# Mutating a two-helix minibinder against a bacterial haloacid dehalogenase

The patch the binder covers on this target, a haloacid dehalogenase from Bacteria, is almost entirely helical. A strip of valines and a phenylalanine give it a greasy middle, and arginines, lysines, aspartates and a glutamate surround that strip with charge. The binder is a 65-residue minibinder that lays two helices across it, joined by a loop rich in aspartate.

The structures here are predicted, and each effect on binding is a computational call too, based on how a structure prediction model scored the interface. Nothing was measured.

Target: MANKKLFQKLLKDYTDYNEKRHEMIKEASDALKKSKQAIFSLHRGDMKEAEKLLKEIRVIFKKLKGWIKKEEGLKYEGVYRAALEEYVEGQMFYNFLKGEKIDFINDIEIGYEEYLSGLCDFTGELVRKAVVLVTEGKREEIIRYKKVMEQIIEELIKFDLVGKLRQKYDEAKRNLKRMEEIFYDIKIRK

Starting binder: RISPILRIAQSILDEAEDEVNDFRDRHGDDGDDDDDDDDDDLALLFERKAFLFHVLVDLYIRIRR

The two are predicted to dock like this:
């Protein structure tokens, strides 16, 4: 004979987690969308909109940190980790375009996997922005882009990355090659 | 045959188009009632694609001999 109170408790625990999971996915998806919007704003040169969006994203992550403190399992939700990665990419891109070096992102707790993934994706944004800058006649600004990408690849070689991070690193290497080709092309055109 | 920067810009535009197509494949075009966020997401992807197309055109004009 099954204990009805046991199953009532199991149902409650399952239902309680799923409600938290649903809210986590909703908020993390919003942060992910805002990060993509911020990155697009940066490509258009709209630093103010990007800054506004990045501030909103940090508010979301503060809320999520509080939820994770109460329900640790939430930090393993895929959309939460994806939102972290995209935020890293967007915040790094914003910071770099302001003239800052690649550095710690201390506003939010970020694991090495999310940071390295965002760092690799950031190299793709630099290639895209370089193309935009050439159309605007701002080719001198691209010198800094190539230099930081070279530094990133030089550091990541030391990691001997595997799995998903190896795939991201390989993409970053392809992005550096693209940047080198852009540099050669604009150099011979003067 | 084609300049490297034009080829790279075209590749970037192609990736943006792939993102639109992949989004449509996952969500369909048949109106998902509880997916107002999906409509906004698709609009963002189209806006990005349009921006990149404009960049490609401007680049072509700028580097044309």

In the starting design, helix 1 of the binder ran along the target's R178, E181, I182 and D185, with I5 also reaching V134 and I12 resting on R128. Helix 2 placed L44, E47, R48 and F51 around the target's F40, then continued through V55, D58, L59 and R62 towards V132, V134 and T135. Each candidate below changed one residue of the working design, which at first was this starting design.

## L to Y at position 59

L59 sat on the binder's second helix, where its side chain packed against the target's V134 and T135. This mutation swapped it for a larger aromatic residue with a polar hydroxyl.

The short version for L to Y at position 59: likely much worse binding. The working design stayed as it was. The model could not settle on a reliable placement for the complex, so there are no new contacts to interpret. A plausible reason is that the bulkier, partly polar tyrosine did not suit a spot where leucine had met a valine.

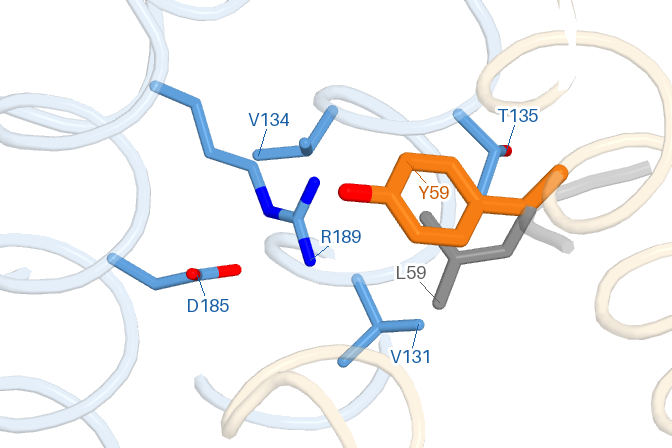
Close-up of L to Y at position 59, with the old side chain in gray, the new one in orange and the target's V131, V134, T135, D185 and R189 in blue. These views use one predicted model apiece and draw its polar contacts as dashes; the text follows the consensus of the predictions, so the two can differ.

## I to P at position 12

I12 lay within the binder's first helix and packed on the target's R128. The mutation put a proline there.

Predicted affinity after I to P at position 12 stood far below that of the working design, so the isoleucine was kept. Again the prediction gave no trustworthy pose. The likely cause is the backbone: proline has no N–H to give to a helix's hydrogen-bonding pattern, and it tends to break or kink a helix when placed inside one. This says little about which side chain R128 prefers.

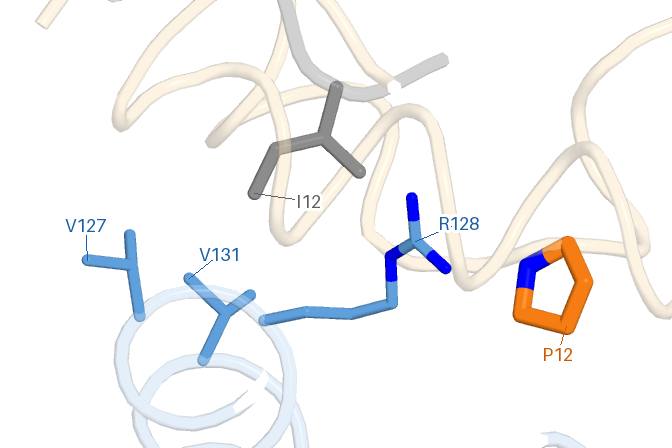
Close-up of I to P at position 12, laid onto the earlier design's pose, with the target's V127, R128 and V131.

## S to P at position 3

S3 belonged to the short loop leading into the first helix, and it only grazed the target's D185 and R189. The mutation placed a proline here too, this time outside the helix.

When you put S to P at position 3 into the binder, predicted affinity for the target holds. The serine stayed in the working design. The proline packed against the target's R189, but that contact brought no predicted gain. A loop has no helical hydrogen bonding to interrupt, which may be why proline was tolerated.

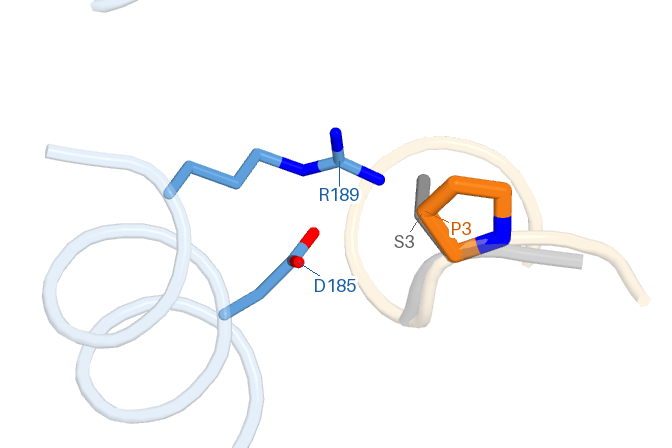
Close-up of S to P at position 3, with the target's D185 and R189.

## P to Y at position 4

P4 opened the binder's first helix and packed on the target's E181 and D185. The mutation replaced this compact residue with a large aromatic one.

The short version for P to Y at position 4: likely worse binding, and the proline was retained. On paper the tyrosine did more, keeping E181 and D185, adding the target's Y184 and gaining a hydrogen bond from its backbone to D185. Elsewhere, the binder's L59 lost its packing on V134. That loss may be part of the cost, but the contacts don't fully explain the result.

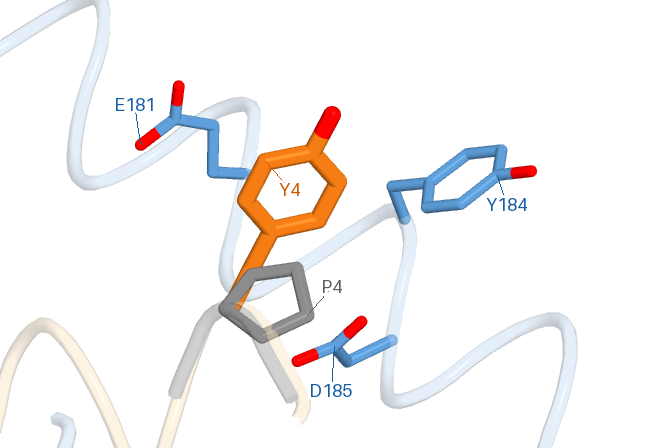
Close-up of P to Y at position 4, with the target's E181, Y184 and D185.

## L to F at position 44

L44 sat near the start of the second helix, packed against the target's K36, Q37 and F40. The mutation exchanged one greasy side chain for a larger, aromatic one.

Predicted affinity after L to F at position 44 stood above that of the working design, so F44 was carried forward. The phenylalanine touched the same three target residues. The binder's R48 also no longer sat close to the target's R128, which carries the same charge. The likeliest reason for the gain is the extra nonpolar, aromatic surface facing F40, though the eased repulsion may have helped.

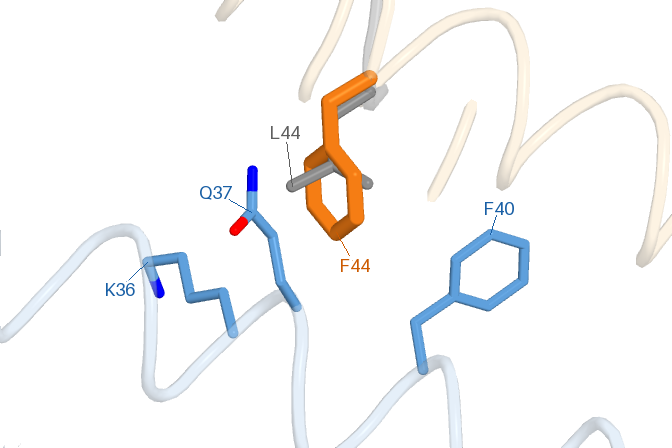
Close-up of L to F at position 44, with the target's K36, Q37 and F40.

## R to K at position 48

R48, one turn further along the second helix, packed on the target's F40. The mutation kept the positive charge and changed the group that carries it.

When you put R to K at position 48 into the binder, predicted affinity holds, and the arginine stayed. The lysine packed on F40 as well. Both residues are long and positively charged, which probably explains why the swap made so little difference.

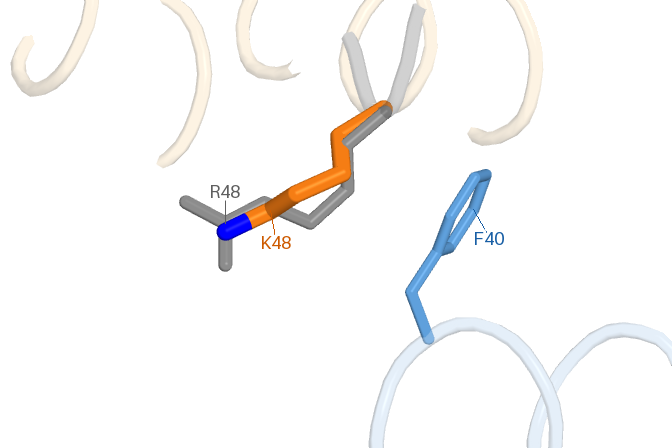
Close-up of R to K at position 48, with the target's F40.

## R to G at position 62

R62 was near the far end of the second helix. Its side chain hydrogen-bonded to the backbone of the target's V134 and packed on T135. The mutation removed that side chain altogether.

The short version for R to G at position 62: likely no change, so the arginine was left in place. The glycine had no steady contact with the target. Losing a hydrogen bond and some packing at no predicted cost suggests that this arginine contributed little to the modelled affinity.

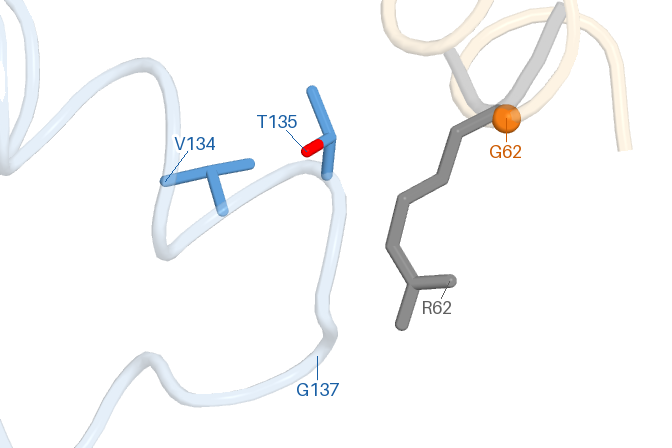
Close-up of R to G at position 62, with the target's V134, T135 and G137.

## F to Y at position 44

This candidate returned to position 44, where F44 of the working design packed on the target's K36, Q37 and F40. The mutation kept the aromatic ring and added a hydroxyl.

Predicted affinity after F to Y at position 44 stood below that of the working design, and F44 was kept. The tyrosine held all three packing contacts, and its side chain gained a hydrogen bond to the backbone of K36. The probable catch is polarity: a hydroxyl gives up contact with water when it is buried against a greasy neighbor, and one new hydrogen bond may not repay that.

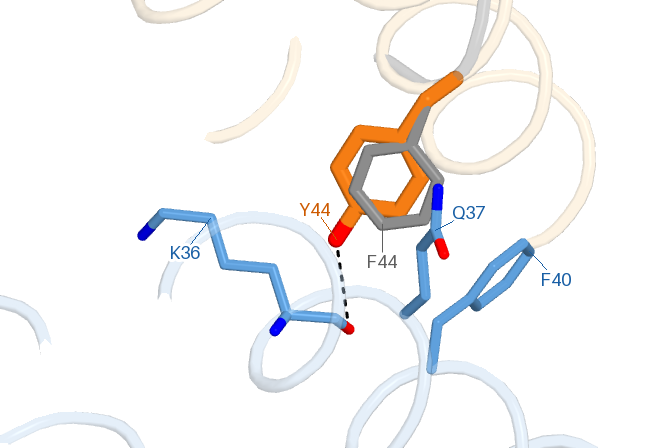
Close-up of F to Y at position 44, with the target's K36, Q37 and F40.

## E to D at position 15

E15 sat on the first helix. In the starting design it formed a salt bridge with the target's R178, but in the working design its partner was R128. The mutation kept the negative charge on a shorter side chain.

When you put E to D at position 15 into the binder, predicted affinity holds. The glutamate stayed. The aspartate made no steady contact, probably because it is shorter, while the binder's R62 picked up a hydrogen bond to the backbone of T135. Whether that offset the lost salt bridge can't be told from this candidate.

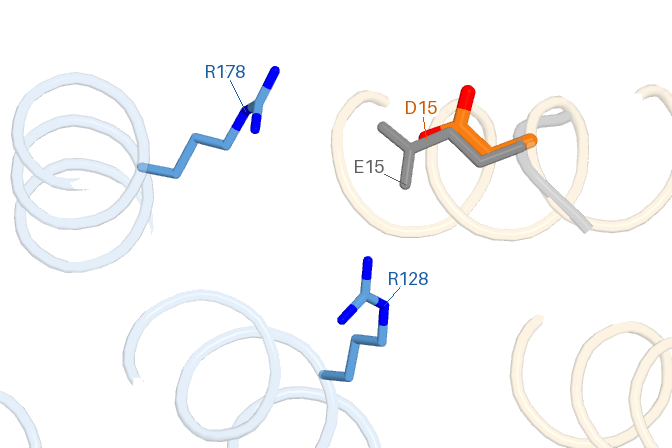
Close-up of E to D at position 15, with the target's R128 and R178.

## R to M at position 7

R7, on the first helix, formed a salt bridge with the target's E181. The mutation replaced its charge with a flexible, nonpolar side chain.

The short version for R to M at position 7: likely no change, and the arginine remained. The methionine found no steady contact. Charged groups must shed water to pair up, so a salt bridge can add little overall, and that may have been the case here.

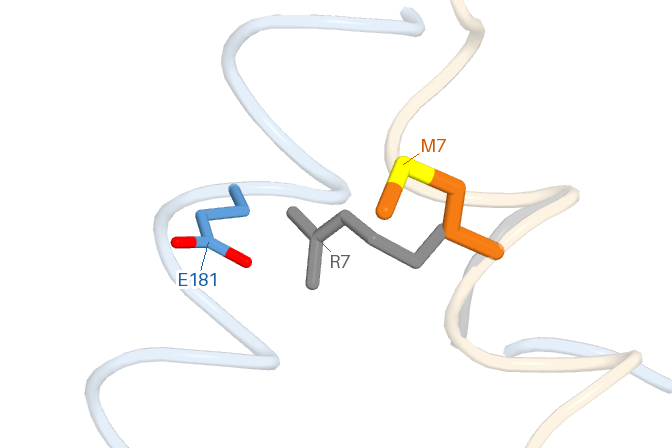
Close-up of R to M at position 7, with the target's E181.

## V to S at position 55

V55 lay midway along the second helix and packed on the target's V132, valine against valine. The mutation made the side chain smaller and polar.

Predicted affinity after V to S at position 55 stood below that of the working design, so the valine was kept. The serine made only fleeting contact with V132 and T135. A hydrogen bond gained by the binder's R62 to the backbone of T135 did not rescue the prediction. Serine probably offered too little greasy surface for V132.

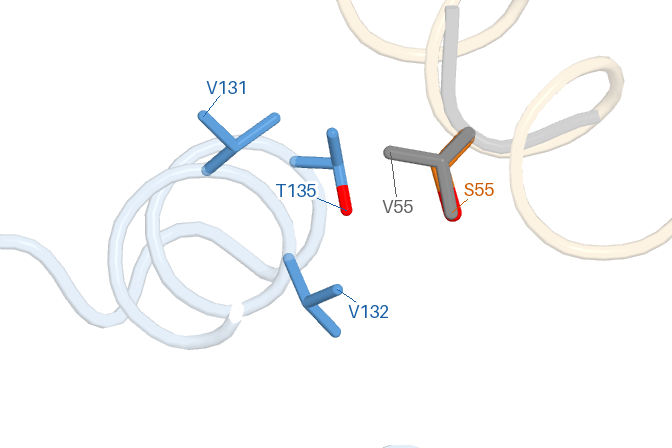
Close-up of V to S at position 55, with the target's V131, V132 and T135.

## L to W at position 52

L52 was on the second helix, next to F51, and had no steady contact with the target. The mutation introduced the largest aromatic side chain.

When you put L to W at position 52 into the binder, predicted affinity for the target rises. W52 joined F44 in the working design. The tryptophan packed on the target's H43, R128 and V132. Nearby, the binder's L59 gained V131 and R62 gained packing on V134, while V55 gave up V132. The likely reason is size: the tryptophan reached target residues that the leucine did not.

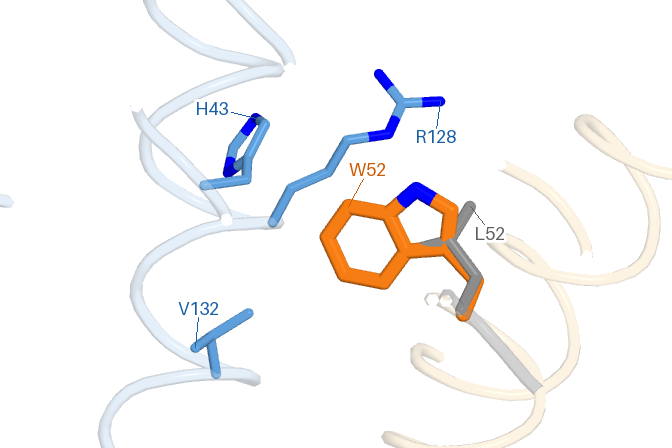
Close-up of L to W at position 52, with the target's H43, R128 and V132.

## I to T at position 8

I8 sat on the first helix, packed on the target's R178 and I182. The mutation gave a smaller, partly polar side chain.

The short version for I to T at position 8: likely no change, and the isoleucine stayed. The threonine kept I182 but lost R178. Packing also thinned elsewhere, with I5 losing D185, L59 losing V131 and R62 losing V134. The contacts alone would suggest a penalty, and they don't explain why none was predicted.

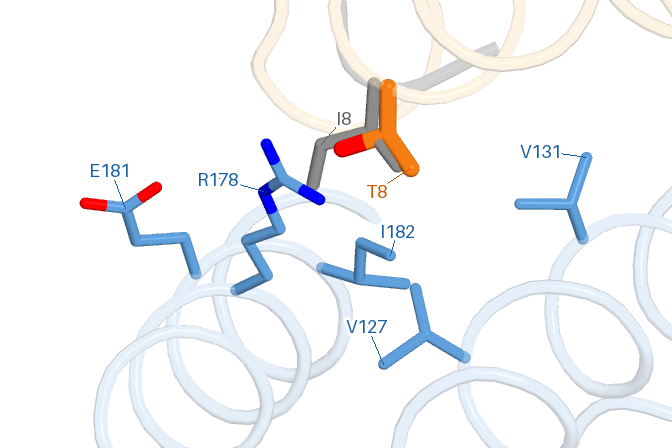
Close-up of I to T at position 8, with the target's V127, V131, R178, E181 and I182.

## D to G at position 32

D32 was in the aspartate-rich loop between the helices, with no steady contact with the target. The mutation removed its charge and its side chain.

Predicted affinity after D to G at position 32 stood level with that of the working design, which kept the aspartate. The glycine made no steady contact either, so a flat result is what you might expect.

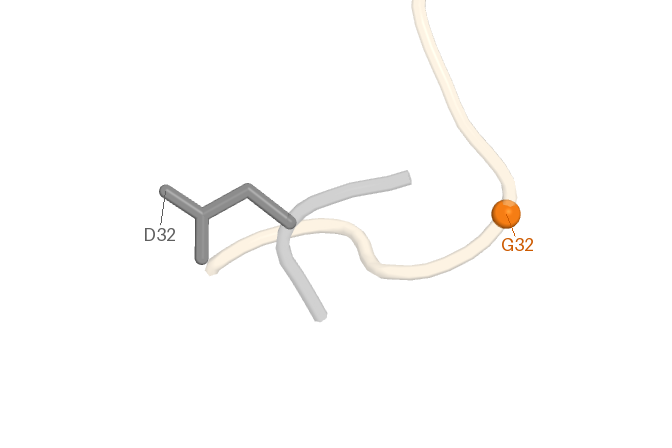
Close-up of D to G at position 32, with the old binder laid onto the new pose and no target residue close enough to be drawn.

## I to L at position 5

I5, on the first helix, packed on the target's V131, V134, I182 and D185, and its backbone hydrogen-bonded to D185. The mutation moved one branch point along a greasy side chain.

When you put I to L at position 5 into the binder, predicted affinity holds, and the isoleucine was retained. The leucine kept V134, I182, D185 and the backbone hydrogen bond. Contact with V131 was lost, both here and from L59. Leucine and isoleucine have the same atoms and similar greasiness, which probably accounts for the tie.

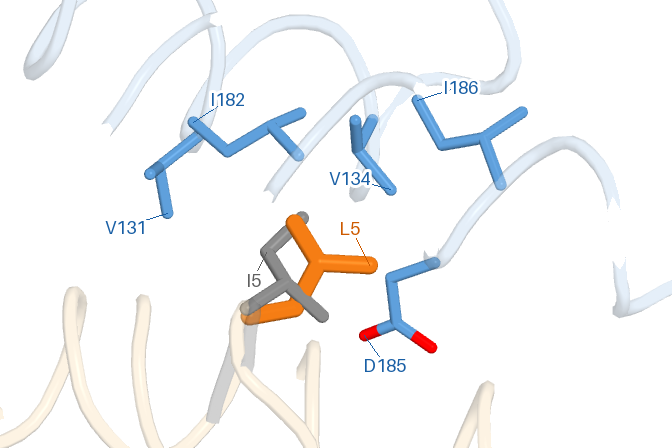
Close-up of I to L at position 5, with the target's V131, V134, I182, D185 and I186.

## The best design

The best design overall was the starting binder with two mutations, L to F at position 44 and L to W at position 52. It was predicted to bind far better than the start, with a confidently modelled interface.

Final binder: RISPILRIAQSILDEAEDEVNDFRDRHGDDGDDDDDDDDDDLAFLFERKAFWFHVLVDLYIRIRR

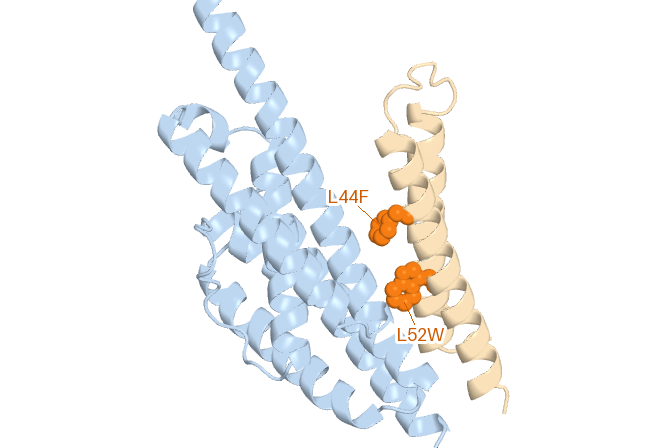
The whole final complex, with the target in pale blue, the binder in pale orange and the side chains that differ from the start as orange spheres.

## What this target wants from a binder

The predictions favor a second helix that presents greasy, preferably aromatic side chains to the target's F40, H43 and V132. At position 44, phenylalanine ranked above both leucine and tyrosine, so the favored choice is a ring without a hydroxyl. At position 52, tryptophan ranked above leucine. Position 55 favored valine over serine, and position 59 favored leucine over tyrosine, so bulk is not welcome everywhere. F51 packed in the middle of this region but was never varied, so its importance is only an inference.

The first helix seemed more forgiving in its side chains. Position 5 accepted isoleucine or leucine, and position 8 accepted isoleucine or threonine. Its backbone is another matter, and the predictions favor keeping proline out of position 12. At position 4, the compact proline was favored over tyrosine.

The charged and polar contacts at the rim looked individually expendable. Losing the one at position 7, 15 or 62 carried no predicted cost, though they were never removed together. On this surface, a new hydrogen bond is a weak argument for a mutation if it puts a polar group where a greasy one was packing well.